Design review of a nanobody against mouse SLAM family member 6

The target was the Ig-like V-type domain of mouse SLAM family member 6: SSDPQLMNGVLGESAVLPLKLPAGKIANIIIWNYEWEASQVTALVINLSNPESPQIMNTDVKKRLNITQSYSLQISNLTMADTGSYTAQITTKDS

The starting binder was a 113-residue nanobody: DVQLVESGGGLVQPGGSLRLSCAASESIFKNSVMAWYRQGPGEQRELVAVILPNGEPIYADSVKGRFTISRDNAKNMVYLLMSNLRPEDTAVYYCNRASPRPWGQGTQVTVSS

In silico complex, binder last:
């Protein structure tokens, strides 16, 4: 079974939500989503077809979101409105 | 009310083509990043292609060069043109926002000789 990871942050600081890549797999596409008004919202799409030149597309301007070098999600200047469920979809290469 | 309806699947020979269609409600489709996913026998659902609201597509490496995703924002439609199909493309294909829920019923694509 899989359980969601509980992460706690400090108001006004940053939080980093780690990317959980399955062992032995190489990422192709990563999509970070979060819950907003009972719906999932796509925040970032990361294209790793060429890992030497990753394409990072921020598709949501409502939150202060960035990506670390390991493609973990960083949320800056935390507020109570940032509380919620954040998920990553990972597409791996057929290798 | 049905919010997502996938169609256009069927049986096709290797090397053949199919065009899948997705009719989405405005509440799902408007200003959304849309995607096609597939789930093969005994496999987890996997992302196949993504299309941003401005029409920019992104493809999984397994289908790049063979599949084309497109959207019609006026009709709330998403399409997947699948060319040069292979047996490993056999799956139930699903359309959705690039968030995993809710899901439609999907449309079956079978590629066999």
């Amino acid at each position: 079974s899989s359980d969601p990871q509980l992460m706690n942050g400090v108001l006004g600081e940053s939080a980093v939500l780690p990317l959980k890549l399955p062992a032995g797999k190489i990422a192709n596409i990563i999509i970070w989503n979060y819950e907003w008004e009972a719906s999932q919202v796509t925040a970032l799409v990361i294209n790793l077809s060429n890992p030497e030149s990753p394409q990072i597309m921020n598709t949501d301007v409502k939150k202060r979101l960035n990506i670390t070098q390991s493609y973990s999600l960083q949320i800056s200047n935390l507020t109570m409105a940032d509380t919620g469920s954040y998920t990553a979809q990972i597409t791996t290469k057929d290798s | 009310d049905v919010q997502l309806v996938e169609s256009g699947g069927g049986l096709v020979q290797p090397g053949g083509s199919l065009r899948l269609s997705c009719a989405a409600s405005e509440s799902i489709f408007k200003n959304s990043v849309m995607a096609w996913y597939r789930q093969g026998p005994g496999e987890q659902r996997e992302l196949v292609a993504v299309i941003l609201p401005n029409g920019e597509p992104i493809y999984a490496d397994s289908v790049k060069g063979r599949f084309t995703i497109s959207r019609d924002n006026a009709k709330n439609m998403v399409y997947l043109l699948m060319s040069n199909l292979r047996p490993e493309d056999t799956a139930v294909y699903y359309c959705n926002r690039a968030s995993p829920r809710p899901w439609g019923q999907g449309t079956q694509v079978t590629v066999s000789s």

The site lay mostly on the target's strands, with a hydrophobic patch of I29, I31, V45 and M57 alongside polar N33, Q40, T42 and Q89. The binder's CDR2 met the patch through I58, its CDR3 reached the polar side through A98 and S99, and framework Y37 and D61 hydrogen-bonded to target Q89 and N28. Numbering is sequential along each chain and follows no antibody scheme. Every structure and binding outcome here was computed, not measured.

Trial 1 made the binder replacements V33->I, P57->E and P100->R, together predicted to reduce affinity. V33 had rested against target T42 and T59, while the prolines contributed little contact. The variant could not be placed reliably, leaving the cause unclear.

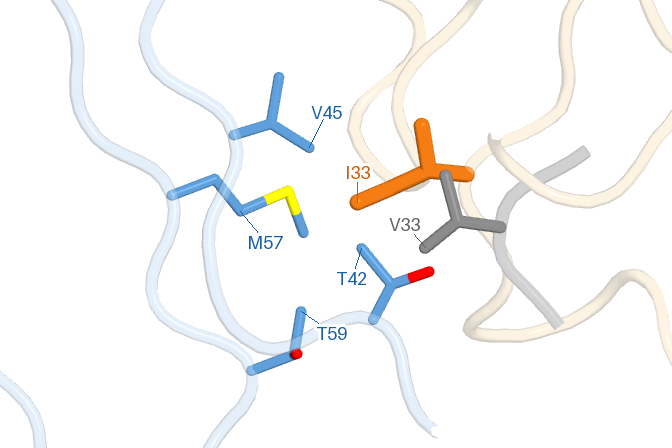
V33->I near target T42 and T59, with the old side chain gray, the new one orange and target residues blue. In every panel, a dashed line is a polar contact in that particular model; only those that persist from model to model count as bonds in the text.

Trial 2 combined I58->W and P100->T, and estimated affinity was far below that of the current lead, still the starting design. Binder I58 had nestled among target I29, V45, N47 and M57. Tryptophan may have been too bulky there, but no dependable model emerged to show it.

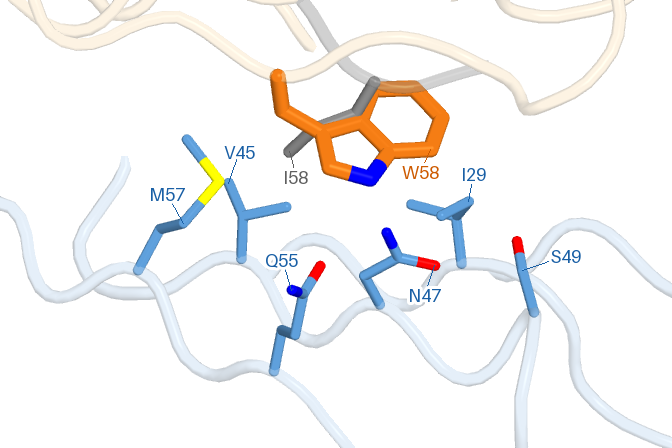
I58->W near target I29, V45, N47 and M57.

Trial 3 tried V33->K, I58->L and S99->G, and the variant was predicted to engage the target far less strongly than the current lead. All three altered contacting residues, including binder S99 beside target N33 and Q40. The binding mode became uncertain, and their effects could not be separated.

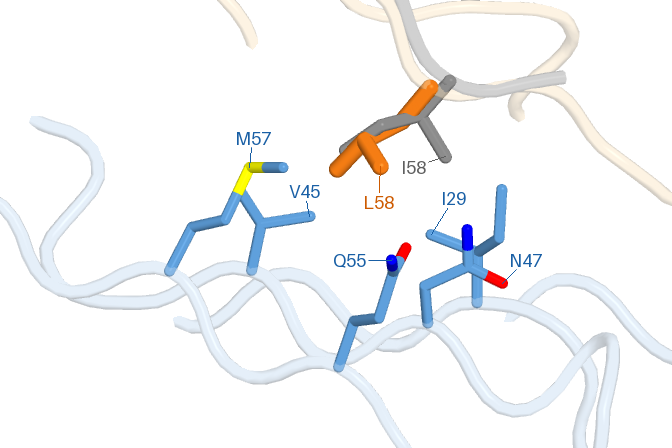
I58->L near target I29, V45 and M57.

Trial 4 made I58->L alone, and predicted binding was better. Leucine kept target I29, N47 and M57 but gave up V45. Binder E56 gained contact with M57, while binder L47 lost target I31 and D61 lost its backbone hydrogen bond to target N28. These exchanges did not clearly explain the gain, but the result pointed to the other replacements as the trouble in trial 3. The variant became the current lead.

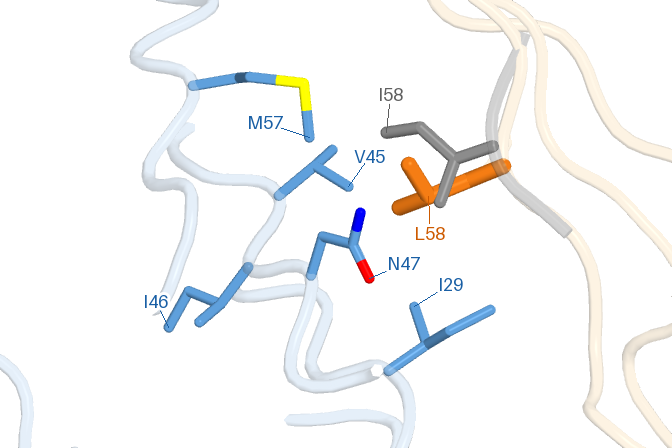
I58->L near target I29, V45, N47 and M57.

Trial 5 introduced L58->R, Y59->F and P100->N, a set predicted to reduce affinity sharply. Binder Y59 and P100 had only grazed the target. Placing a charge at 58, against target I29 and M57, was a plausible cause, though no trustworthy complex was obtained.

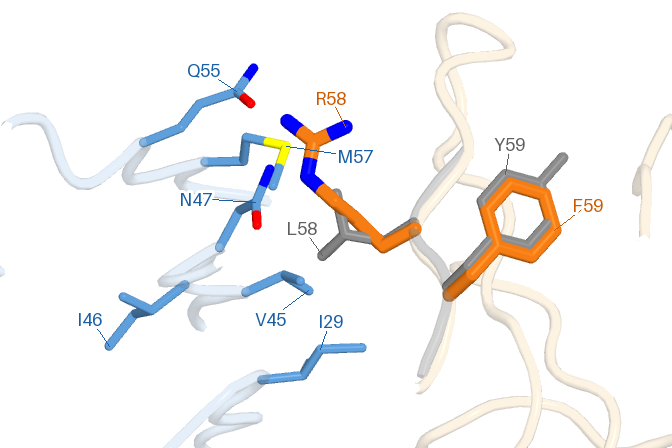
L58->R and Y59->F, laid onto the earlier design's pose, near target I29, N47 and M57.

Trial 6 combined E56->N, L58->T and A98->F, with estimated affinity far lower than the current lead's. Binder E56 had hydrogen-bonded to target Q55, and the backbone of A98 to target N33 and Q89. A ring at 98 may have crowded those backbone bonds, and threonine offered less hydrophobic surface at 58, but the variant's placement was too uncertain to tell.

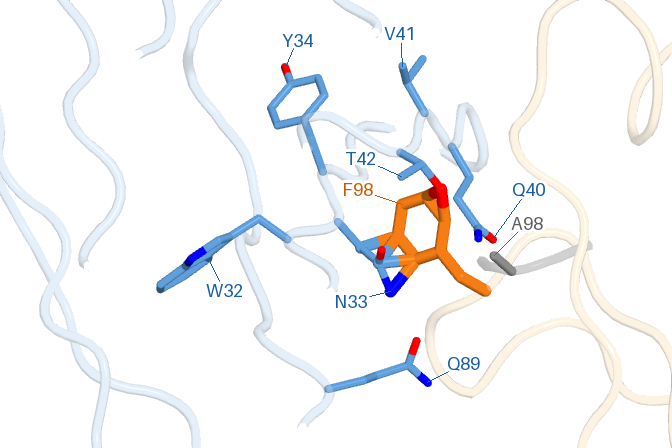
A98->F near target N33, T42 and Q89.

Trial 7 made P100->F, and the variant was modelled as engaging the target more strongly than the current lead. Proline had merely brushed target N33, Q40 and Q89, whereas phenylalanine lay against N33, Q40 and V41. Binder R97 gained a hydrogen bond to Q40 and D61 recovered its backbone bond to target N28, although A98 lost target I31. The broad ring probably covered surface that proline could not reach. It was carried forward.

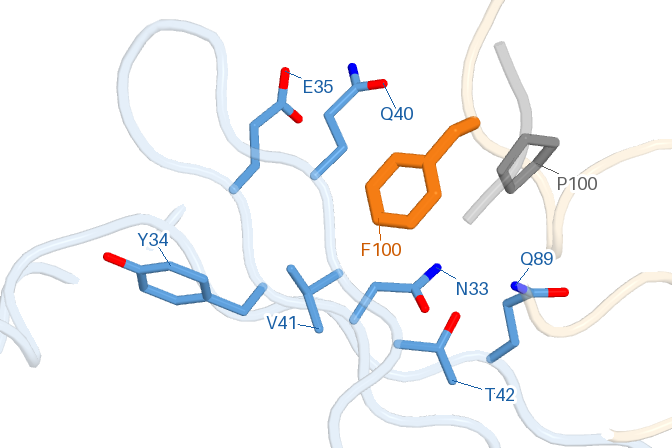
P100->F near target N33, Q40 and V41.

Trial 8 paired L58->F with F100->D, and predicted binding was far worse. The binder shifted. Its F58 met target V45, N47 and Q55 in place of I29 and M57, and D100 made no lasting contact. Hydrogen bonds from binder D61, K64 and R97 to target N28, S49 and Q40, respectively, were lost. Both sides of the interface suffered, so neither replacement could be blamed alone.

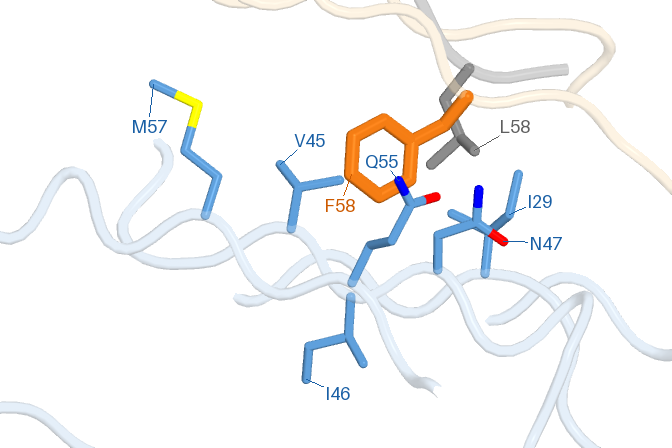
L58->F near target I29, V45, N47 and Q55.

Trial 9 made V50->Y, predicted to be strongly affinity-reducing. Binder V50 had only skimmed target I31, and with tyrosine no credible complex was found. The light contact apparently did not mean there was room for a large ring.

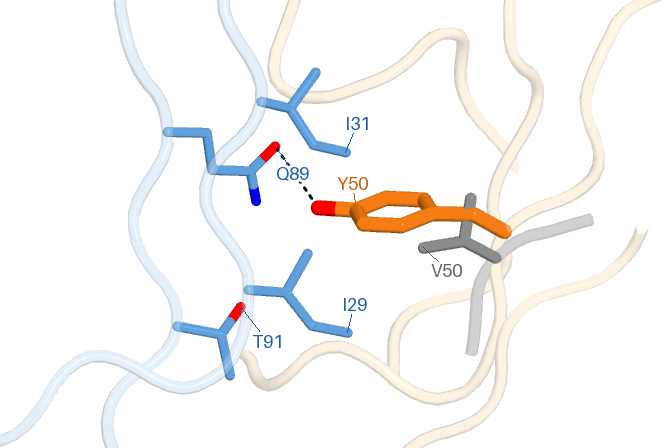
V50->Y near target I29, I31, Q89 and T91.

Trial 10 combined L52->F, Y59->L and A98->T, and estimated affinity was higher than the current lead's. Binder T98 kept the backbone bonds to target N33 and Q89, added hydrogen bonds to N33 and T42, and pressed against I31 and T42. Threonine's methyl and hydroxyl plausibly suited this border between hydrophobic and polar surface. Binder F52 added target T59 to its contacts with V45 and M57, L59 stayed peripheral, and D61 gained a hydrogen bond to target S49 and a salt bridge with K93. Credit could not be divided, and all three replacements were kept.

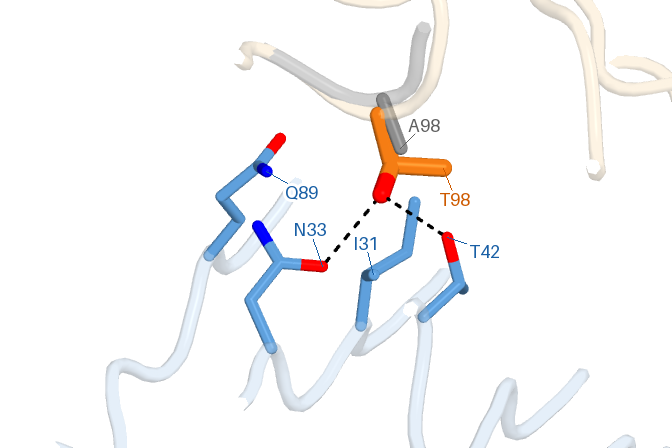
A98->T near target I31, N33, T42 and Q89.

Trial 11 tried T98->V and R101->S, and the variant was predicted to engage the target less strongly than the current lead. Valine preserved the packing and backbone bonds at 98 but, lacking a hydroxyl, lost the side-chain bonds to target N33 and T42. Binder F100 also left target N33, E35 and Q40. This suggested that the hydroxyl mattered, though the replacement of R101, which had grazed Q40, may have contributed.

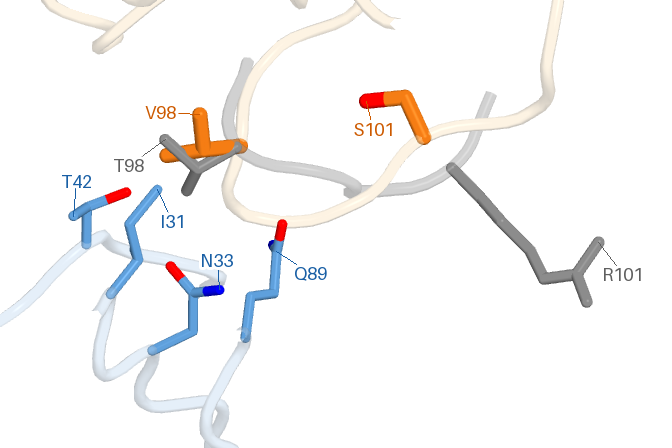
T98->V and R101->S, with target I31, N33, T42 and Q89.

Trial 12 made L59->D, and predicted binding was essentially unaffected. Both residues only brushed target I29, probably leaving the charge exposed to solvent. The current lead kept L59.

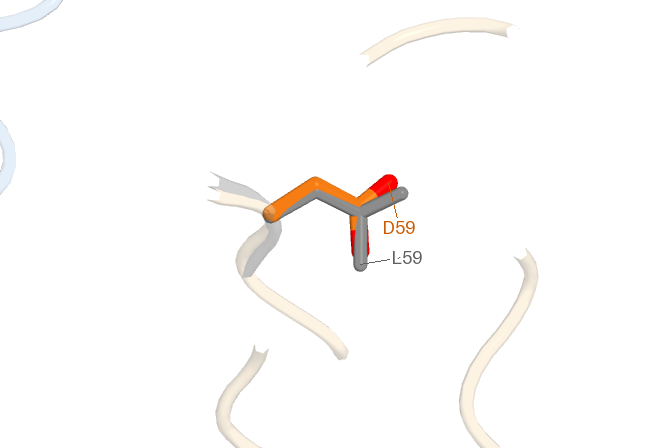
L59->D, with no target residue close enough to be drawn.

Trial 13 introduced P57->A, L58->Q and F100->S, together predicted to reduce affinity greatly. Binder position 57 remained marginal. Q58 hydrogen-bonded to the backbone of target N47 but lost I29, and S100 retained only a faint touch of target Q40. The salt bridge to target K93 and binder R97's bond to Q40 also disappeared. The new hydrogen bond seemed poor compensation for these losses.

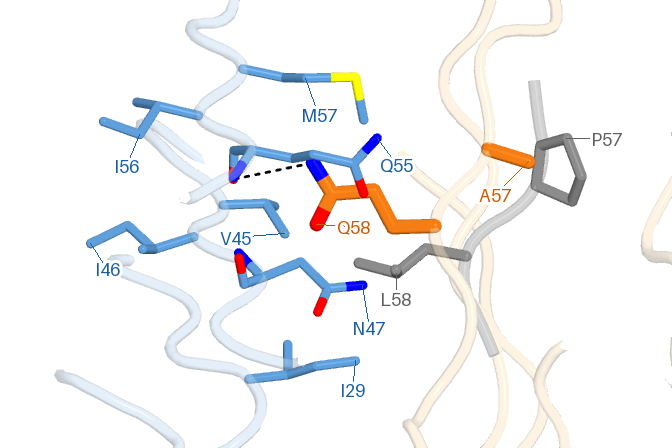
L58->Q and P57->A near target I29, N47 and M57.

Trial 14 made L58->I, with estimated affinity close to the current lead's. Isoleucine kept target I29 and N47 and exchanged M57 for V45. Leucine's earlier advantage thus seemed to depend on the surrounding sequence. L58 stayed.

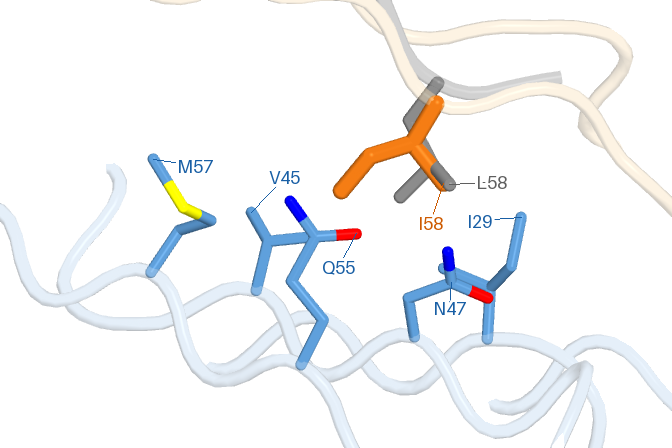
L58->I near target I29, V45, N47 and M57.

Trial 15 paired V50->L with L58->G, and the variant was modelled as engaging the target less strongly than the current lead. Binder L50 reached target I29 and I31, but glycine left position 58 with only glancing contacts. The binder shifted, and its V33, F52 and E56 lost target T42, T59 and M57, respectively. New contacts elsewhere apparently did not make up the difference.

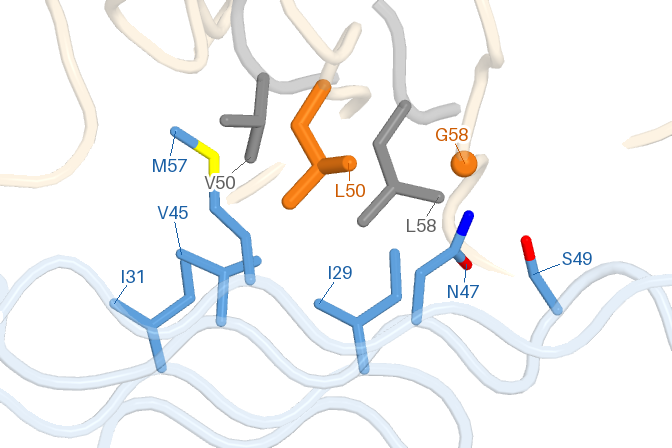
L58->G and V50->L near target I29, I31, N47 and M57.

Trial 16 combined F52->L and S99->G, and predicted binding was better. Binder L52 kept target M57 but lost V45 and T59, while position 99 still only grazed target Q89. Binder L47 regained target I31, and D61 settled against K93. Glycine may have eased the loop between T98 and F100, but the contacts did not explain the gain. Both replacements were kept.

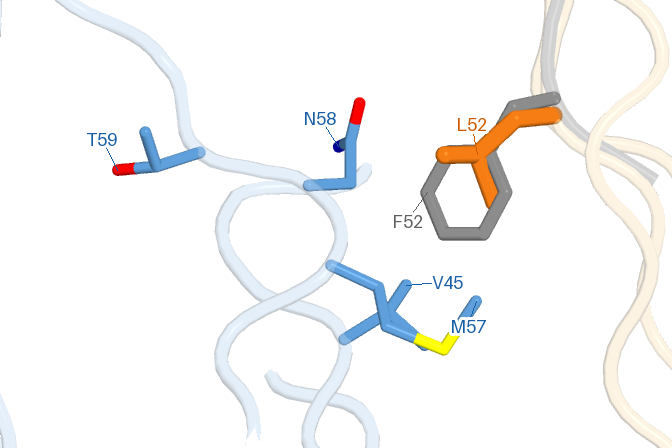
F52->L near target V45, M57 and T59.

This variant was the best overall, with a confidently modelled interface and far better predicted binding than the start. It carried I58->L, Y59->L, A98->T, S99->G and P100->F, with position 52 back at leucine.

Its sequence was: DVQLVESGGGLVQPGGSLRLSCAASESIFKNSVMAWYRQGPGEQRELVAVILPNGEPLLADSVKGRFTISRDNAKNMVYLLMSNLRPEDTAVYYCNRTGFRPWGQGTQVTVSS

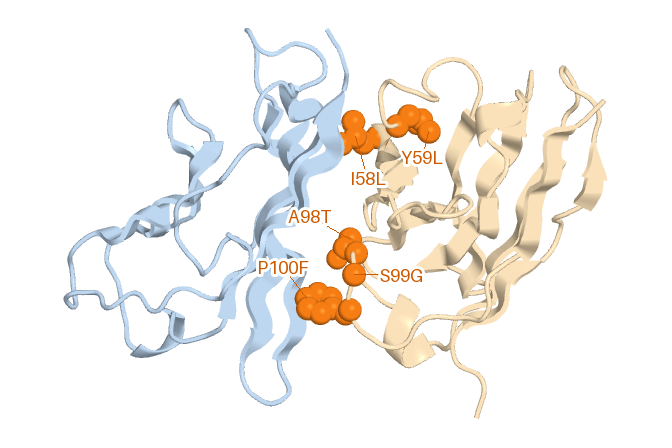
The whole final complex, with the target pale blue, the binder pale orange and side chains that differ from the start as orange spheres.

For this target, the predictions favored leucine or isoleucine at binder position 58, against the hydrophobic patch around target I29 and M57. In CDR3 they favored phenylalanine at 100, over target N33, Q40 and V41, and probably threonine at 98, bonding to target N33 and T42 while its backbone held N33 and Q89. Supporting polar contacts ran from binder Y37 to target Q89, R97 to Q40, K64 to S49, and D61 to N28, S49 and K93. Binder position 59 was tolerant, and glycine at 99 suited the final design. The predictions disfavored tyrosine at 50. They also ran against aromatic, polar, charged or glycine residues at 58 and small polar residues at 100, although those were only tried alongside other replacements.